# A nanobody against a Biogenesis factor required for ATP synthase 1-like protein

Target sequence: MTTLREILNNITGVWEGTYSHFKPDGTLIEKYGSRQETRLDGNNWFERILYSYNDKPKETLDFRAILSGENLLFEDENFLGRTIVASPTIYVFPYTWKNKPHLSILEIINMVTNDYRTRLWQHYEHGKLIKTTLIEETRTPGGNVAIWS

Starting nanobody (VHH): QVQLQESGGGLVQAGGSLRLSCTTSGRTAGIDTMSWFRQAPGEEREFVGAISWHVDSTYYADSVKGRFTISRDNAKNTFYLQMNSLKTEDTAVYYCAAERMAASSLVPRLWTYWGQGTQVTVSS

Predicted complex (target, then binder):
Amino acid sequence: MTTLREILNNITGVWEGTYSHFKPDGTLIEKYGSRQETRLDGNNWFERILYSYNDKPKETLDFRAILSGENLLFEDENFLGRTIVASPTIYVFPYTWKNKPHLSILEIINMVTNDYRTRLWQHYEHGKLIKTTLIEETRTPGGNVAIWS
Amino acid sequence: QVQLQESGGGLVQAGGSLRLSCTTSGRTAGIDTMSWFRQAPGEEREFVGAISWHVDSTYYADSVKGRFTISRDNAKNTFYLQMNSLKTEDTAVYYCAAERMAASSLVPRLWTYWGQGTQVTVSS
Repeated sequence: MTTLREILNNITGVWEGTYSHFKPDGTLIEKYGSRQETRLDGNNWFERILYSYNDKPKETLDFRAILSGENLLFEDENFLGRTIVASPTIYVFPYTWKNKPHLSILEIINMVTNDYRTRLWQHYEHGKLIKTTLIEETRTPGGNVAIWS
Repeated sequence: QVQLQESGGGLVQAGGSLRLSCTTSGRTAGIDTMSWFRQAPGEEREFVGAISWHVDSTYYADSVKGRFTISRDNAKNTFYLQMNSLKTEDTAVYYCAAERMAASSLVPRLWTYWGQGTQVTVSS
């Protein structure tokens, strides 16, 4: 059975692609570019995401988590979720927030190849879908992440 | 950065009505949900209701359903909480909130931007 550590190792590296956000009826809300850098060091998981909005300043988001058994533990959030391994290449992450019970997120990651993946976010409010996000990413050569260099 | 400003709070008799306003300004890109919360003294902040930014959906806590209505006026960048048939237990500070979700490979993040709050006091 694929472990969470194996999943994190499989997705480590630099990924470039696009985010496309849609209303539930399929209407495009917005689309922008992204670069995501991820790394596992021992049990420390690091992510940095750089968004390139149309004519808008870039936005950088940094994340840190601790791998503990089959869970990622996030210091900054009171949220609940666990990884569900649907197959060696399809991973499902249902998340909620303890203090915001009206919101939840479902993410599906599909490792189409070692160097190309899709991610789907489904955003819910009280069980009703309010937004979907399709993310399409290609691994950038040179593979190592320097989140804080 | 989005900024939120509530108005319309005050003192009202039980059975009465009051309309709160939440005006948004600044950067609203990426906001997914506008919500109302309330907090009575000594209690935790309680969800009242929400309206989705991208679809025409509203949701209400059971305690206010049928009495409170959330609406929006996009031309004025303003969201409203219409409170009818008020009860003394509705006495609280009311907050509007804007919620933004961003994606990472394994981590959703939720940012909540809060207004300052407006006091609603319902007298018997």

The target was a Biogenesis factor required for ATP synthase 1-like C-terminal domain-containing protein from Actinomycetota. The site lay mostly on strands, where the nanobody's CDR3 met the target aromatics Phe63, Phe79, Tyr95, Trp97 and Trp121, alongside polar Gln36 and Glu47. CDR1 and CDR2 covered the target around Glu125, Ile130 and Lys131.

All structures and binding outcomes here were computed, not measured. Numbering is sequential along each chain. Every change was in the nanobody, and each candidate was built on and compared with the reference, the best design so far.

## Candidate 1

Val55Phe + Tyr59Glu + Met101Ile altered two loops. In CDR2, Val55 had touched target Pro24 and Ile130, and Tyr59 target Glu125 and His126. In CDR3, Met101 had rested on target Trp97, Ile105 and His123.

The result was a predicted loss. Ile101 kept those partners and added target Trp121, but Phe55 left target Pro24, and Glu59 traded the tyrosine's packing for a hydrogen bond to target His102. The cost may have lain in CDR2.

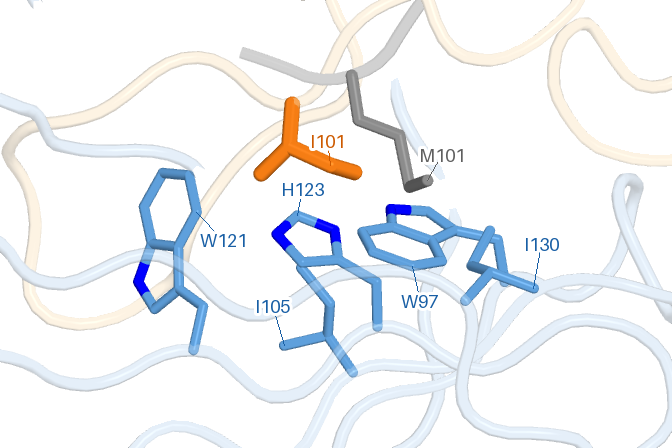
Met101Ile, with the old side chain gray, the new one orange, and target Trp97, Ile105, Trp121 and His123 blue. Only one of the repeated predictions is pictured each time, with dashes for its possible hydrogen bonds; the text follows the consensus of the predictions, so the two can differ.

## Candidate 2

Ala50Tyr + Leu106Tyr replaced a CDR2 alanine that grazed target Glu125 and a CDR3 leucine nestled among target Leu8, Ile11, Trp45, Leu72 and Phe93.

A predicted loss followed. Tyr50 reached target His102. Tyr106 hydrogen-bonded to target Thr83 but gave up Leu8, Ile11, Trp45 and a backbone bond to Glu47, suggesting that the larger, polar ring fitted that hydrophobic pocket poorly.

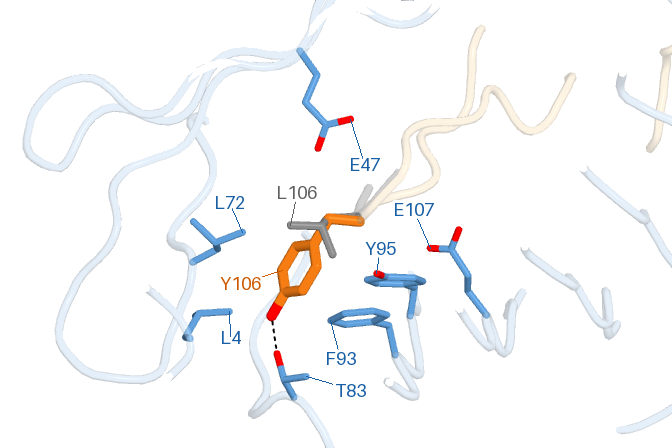
Leu106Tyr among target Leu4, Glu47, Leu72, Thr83 and Phe93.

## Candidate 3

Val55Phe came alone, enlarging the side chain against target Pro24 and Ile130.

It gave a predicted loss. The ring kept both partners, but binder His54 lost target Lys131, and binder Ser105 lost its side-chain hydrogen bond to target Glu47. The extra bulk probably shifted the pose.

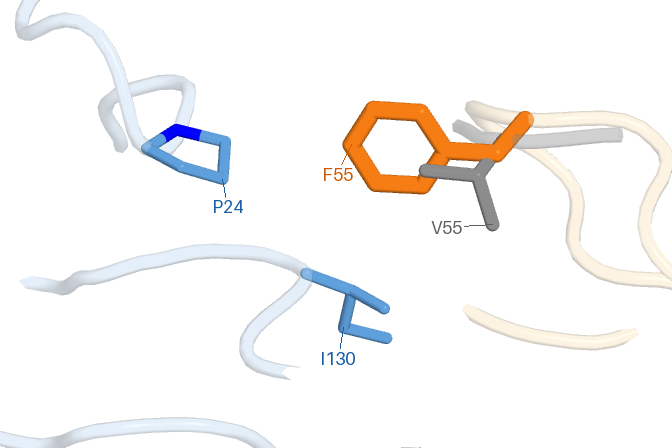
Val55Phe beside target Pro24 and Ile130, with the old binder laid onto the new pose.

## Candidate 4

Pro108Gly removed a CDR3 ring that had leaned on target Phe79 and Tyr95.

This was a predicted gain and became the reference. Gly108 only brushed the target, while binder Ala103 picked up target Tyr95 and binder Ser52 target Ile130. Releasing proline's backbone constraint, or its bulk, may have let the loop settle better.

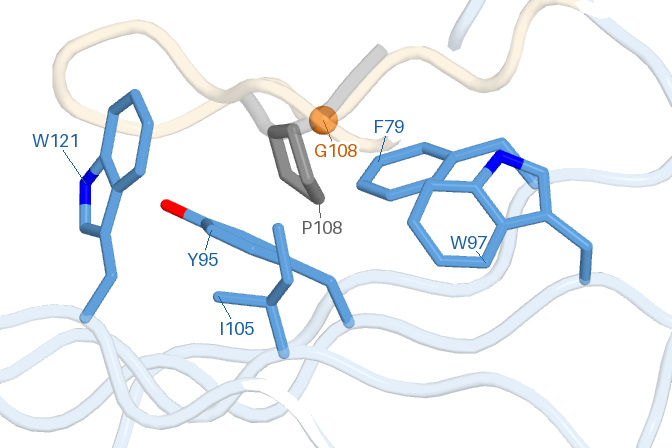
Pro108Gly near target Phe79, Tyr95 and Trp97.

## Candidate 5

His54Tyr + Ala102Val enlarged a CDR2 residue lying on target Ile29 and a CDR3 residue just within reach of target Ile105 and Trp121.

The pair produced a predicted loss. Tyr54 added target Lys131, and Val102 met target Tyr51, Leu61 and Phe63. Packing disappeared between binder Ser57 and target Lys128 and between binder Ser104 and target Glu47, perhaps outweighing the additions.

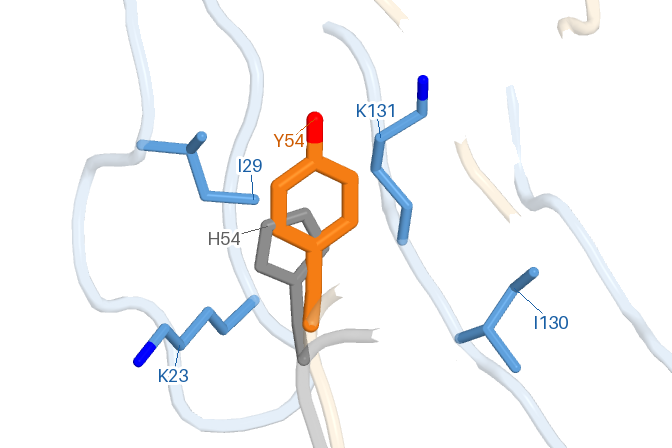
His54Tyr beside target Lys23, Ile29 and Lys131.

## Candidate 6

His54Tyr + Glu99Asp combined the tyrosine at target Ile29 with a shorter CDR3 acid. Glu99 had formed a salt bridge with target Lys100 and touched Leu103.

A predicted gain carried both changes forward. Tyr54 spanned target Lys23, Ile29 and Lys131, while Asp99 preserved the glutamate's contacts. Ring packing along the lysine stems or a less flexible salt bridge could have helped.

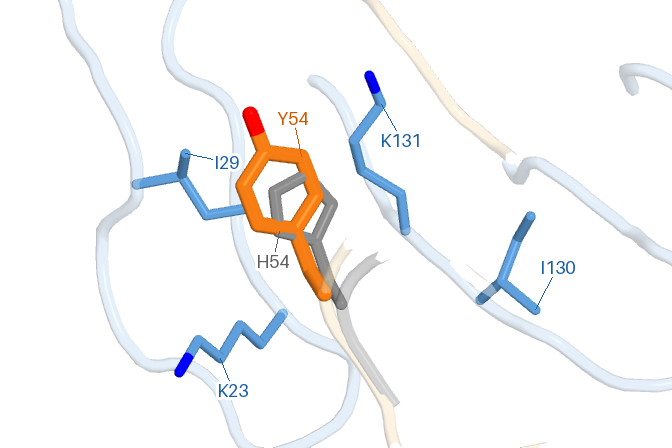
His54Tyr with target Lys23, Ile29, Ile130 and Lys131.

## Candidate 7

Leu106Phe + Gly108His + Arg109Ser fell within CDR3. Leu106 had occupied the hydrophobic pocket, Gly108 had skimmed the target's aromatics, and Arg109 had bonded to the backbone of target Asp62 while lying on Phe63.

The predicted loss was large. Phe106 stayed in the pocket, His108 pressed against target Tyr95 and Trp121, and Ser109 dropped the hydrogen bond. Crowding and the missing anchor were both plausible causes.

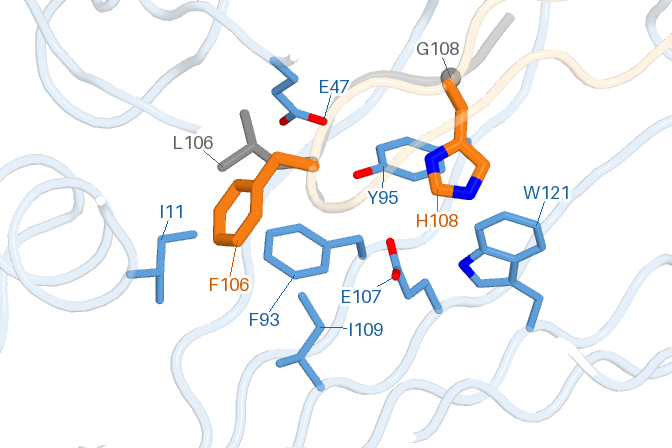
Leu106Phe + Gly108His among target Ile11, Phe93, Tyr95 and Trp121.

## Candidate 8

Ala103Ile + Leu106Asp enlarged the alanine against target Tyr95 and Trp121 and put an acid in place of the pocket leucine.

The outcome was a predicted loss. Ile103 added target Trp97 and Ile105, whereas Asp106 packed only against target Leu72 and Phe93. Stripping water from a charge in such oily surroundings was probably costly, though bulk at binder position 103 may have contributed.

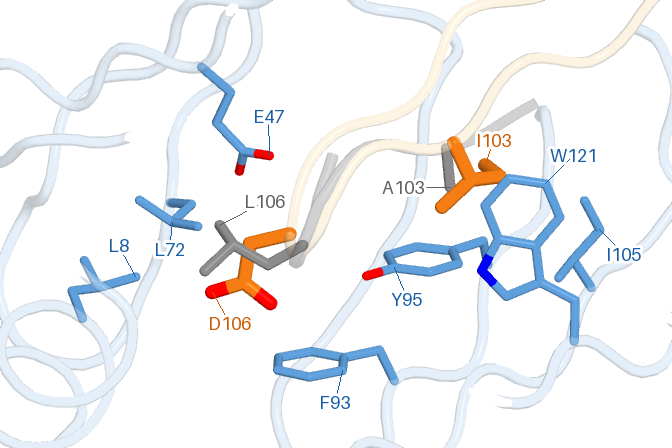
Ala103Ile + Leu106Asp near target Leu72, Phe93, Tyr95 and Trp121.

## Candidate 9

Thr33Ser + Ala103Gly + Leu106Gly trimmed the CDR1 threonine on target Glu125, the alanine on target Tyr95 and Trp121, and the pocket leucine.

Together they brought a predicted gain and made the new reference. Ser33 hydrogen-bonded to target Glu125. The glycines surrendered packing, but new hydrogen bonds joined binder Gly106, Ser105 and Ser104 to target Tyr95, Glu107 and Gln36, respectively, and binder Val107 reached target Leu72. A suppler loop may have seated well enough to repay the leucine's removal.

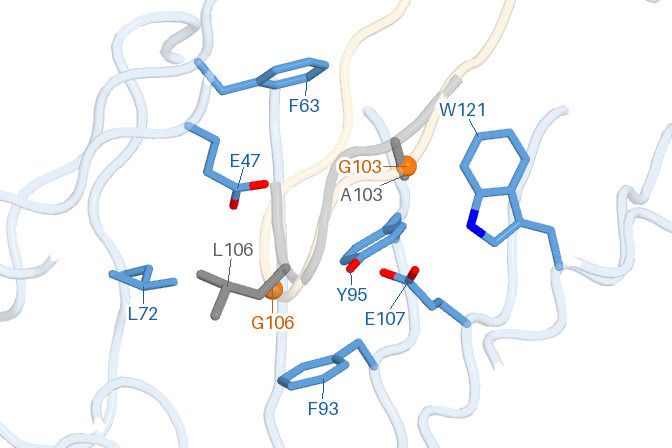
Ala103Gly + Leu106Gly among target Leu72, Tyr95, Glu107 and Trp121.

## Candidate 10

Ser33Thr + Gly103Ala + Arg109Ile changed the serine bonded to target Glu125, a glycine with little contact, and the arginine that now held target Asp62, Phe63 and Glu75.

This ended in a predicted loss. Ala103 made more contact, including with target Tyr95 and Trp121, but Thr33 lost the hydrogen bond and Ile109 retained only target Phe63. The missing polar links, among them the salt bridge to target Glu75, seemed the likeliest cause.

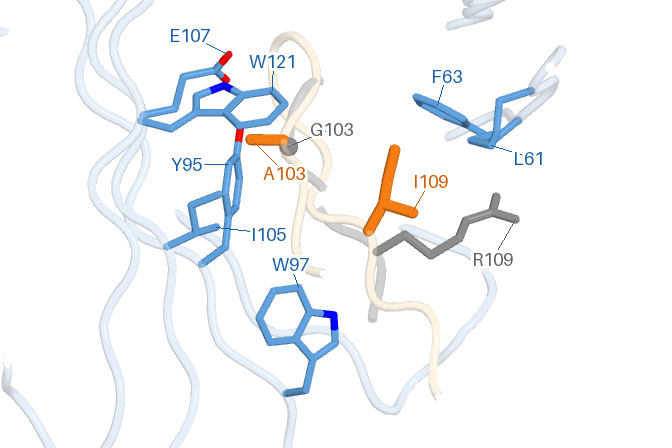
Gly103Ala + Arg109Ile near target Phe63, Tyr95 and Trp121.

## Candidate 11

Ala29Ser + Tyr54Phe added a hydroxyl in CDR1, at the fringe of target Lys56, and removed one from the ring on target Ile29 and Lys131.

The prediction was essentially unchanged, so the reference stayed. Ser29 hydrogen-bonded to target Glu30, and Phe54 kept both partners, suggesting that the ring mattered more than its hydroxyl.

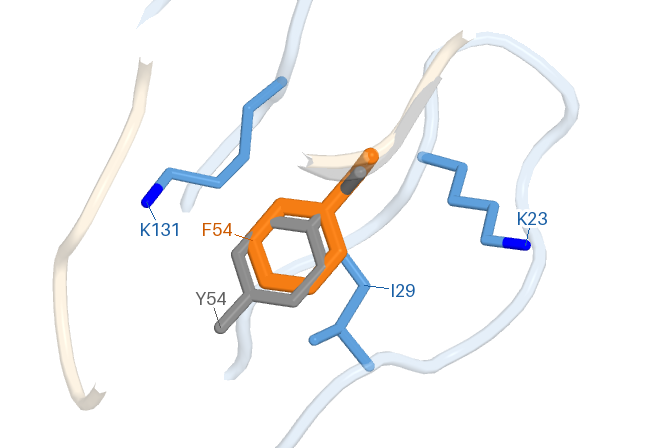
Tyr54Phe beside target Lys23, Ile29 and Lys131.

## Candidate 12

Ser33Thr + Asp99Phe + Trp111Ile replaced, respectively, the hydrogen-bond partner of target Glu125, the salt-bridge partner of target Lys100 and a CDR3 ring on target Leu61.

A predicted loss resulted. Thr33 switched to target His102, Phe99 lay against target Lys100 and His102, and Ile111 still met target Leu61. Leaving the two target charges without these polar partners probably hurt.

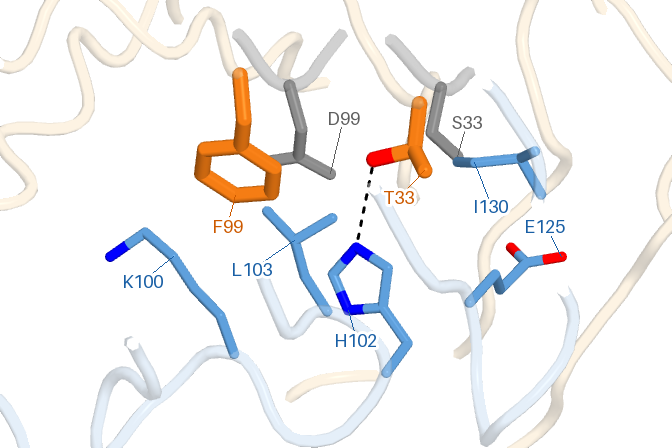
Ser33Thr + Asp99Phe near target Lys100, His102 and Glu125.

## Candidate 13

Ser33Tyr + Tyr54Ile + Gly108Tyr spanned all three loops. Ser33 had bonded to target Glu125, Tyr54 had covered target Ile29 and Lys131, and Gly108 had sat lightly by the aromatics.

They gave a large predicted loss. Tyr33 exchanged its bond for packing against target Leu103 and Ile130, and Ile54 kept its neighbours. Tyr108 met target Tyr95 and Trp121, as histidine had in candidate 7, hinting that a ring there displaced the loop.

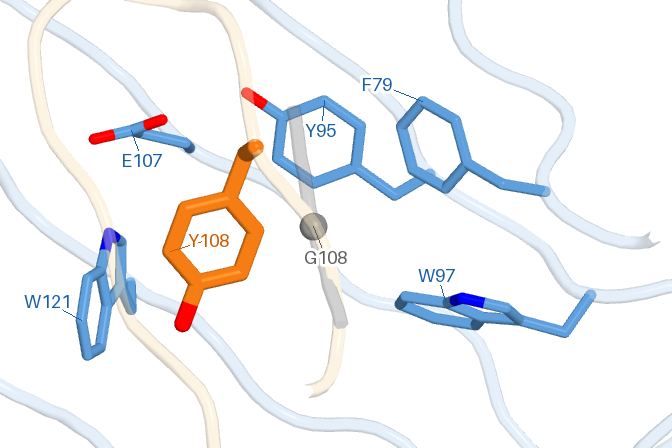
Gly108Tyr among target Phe79, Tyr95, Trp97 and Trp121.

## Candidate 14

Ala102Val, by itself, enlarged a residue now resting on target Trp121.

The predicted outcome was neutral, and alanine stayed. Val102 added target Leu61, so there was apparently room for valine but little reward for it.

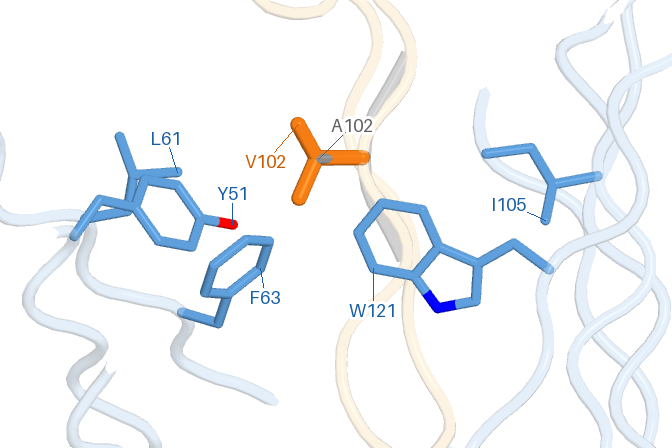
Ala102Val near target Tyr51, Leu61 and Trp121.

## Candidate 15

Trp111Phe shrank the ring lying against target Leu61.

Predicted binding held level, leaving the reference in place. Phe111 made the same contact, which evidently did not require the full indole.

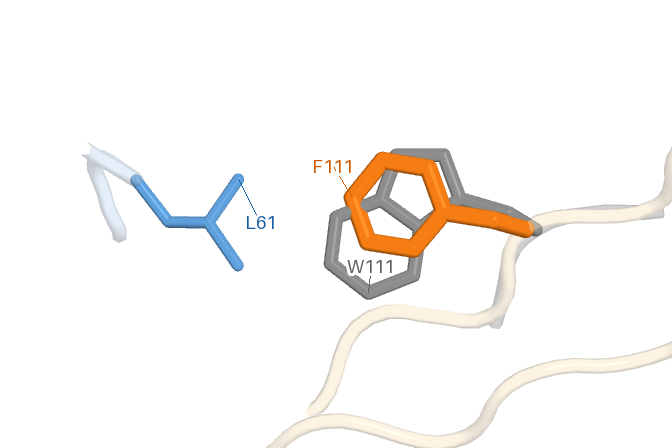
Trp111Phe beside target Leu61.

## Candidate 16

Arg100His + Arg109Asn + Leu110Val shortened three CDR3 residues. Arg100 had paired with target Glu59, Arg109 with target Asp62, Phe63 and Glu75, and Leu110 with target Trp97 and Lys100.

The set returned a predicted loss. His100 found no stable partner, Asn109 touched only target Phe74, and Val110 only target Trp97. Removing the salt bridges was a likely reason.

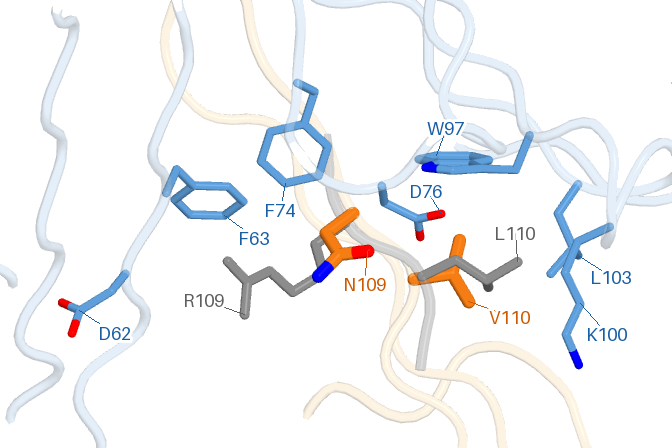
Arg109Asn + Leu110Val near target Asp62, Phe63, Phe74 and Trp97.

## Candidate 17

Ser52Ala + Tyr54Phe removed two CDR2 hydroxyls. Ser52 had bonded to target Glu125 and touched Ile130, while Tyr54 had rested on target Ile29 and Lys131.

There was no clear predicted gain or loss, and neither change was kept. Ala52 retained only target Ile130, and Phe54 met target Lys23 and Ile29. A new backbone bond from binder Ala29 to target Lys131 may have helped offset the lost hydrogen bonding.

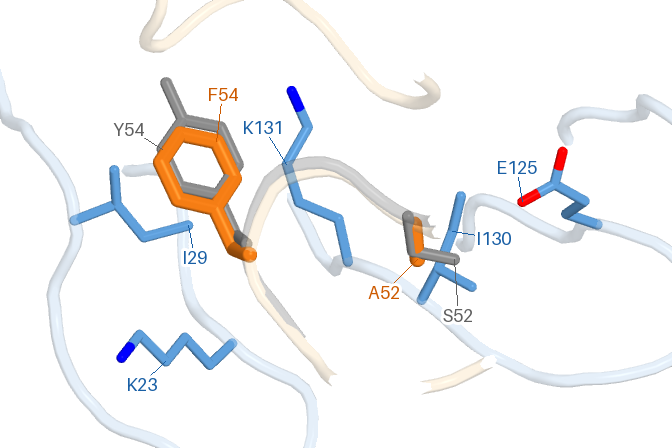
Ser52Ala + Tyr54Phe near target Lys23, Ile29, Glu125 and Ile130.

## The final design

Candidate 9 was best overall, a large predicted gain over the start, with a confidently modelled interface. It carried Thr33Ser + His54Tyr + Glu99Asp + Ala103Gly + Leu106Gly + Pro108Gly.

Final sequence: QVQLQESGGGLVQAGGSLRLSCTTSGRTAGIDSMSWFRQAPGEEREFVGAISWYVDSTYYADSVKGRFTISRDNAKNTFYLQMNSLKTEDTAVYYCAADRMAGSSGVGRLWTYWGQGTQVTVSS

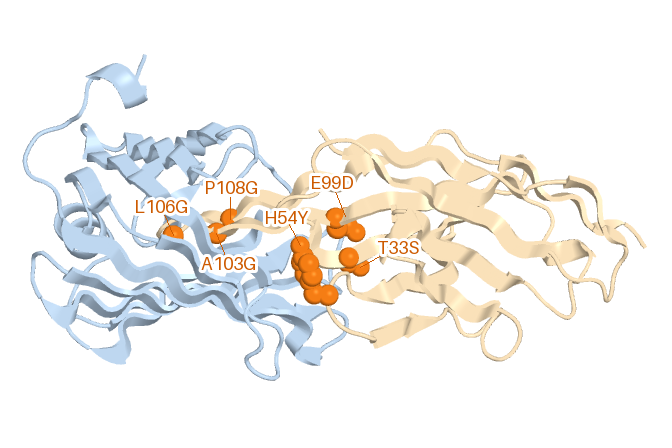
The final complex, with the target pale blue, the binder pale orange and side chains that differ from the start as orange spheres.

## What this target wants

The predictions favor a slim, flexible CDR3 against the target's aromatics, with glycine at binder positions 103, 106 and 108, although only Pro108Gly was tested alone. Binder Met101, Val107 and Leu110 supply hydrophobic packing, while binder Ser104 and Ser105 hydrogen-bond to the polar patch of target Gln36, Glu47 and Glu107.

Around that core, they favor complementary polar partners: serine at binder position 33 for target Glu125, an acid at 99 for target Lys100, and arginines at 100 and 109 for target Glu59 and Glu75. Phenylalanine appears to serve about as well as the binder's Tyr54 or Trp111.

The predictions disfavor phenylalanine at binder position 55. Judging from combined changes, they also disfavor an aromatic or acid at 106, removal of the salt bridges, and especially an aromatic ring at 108.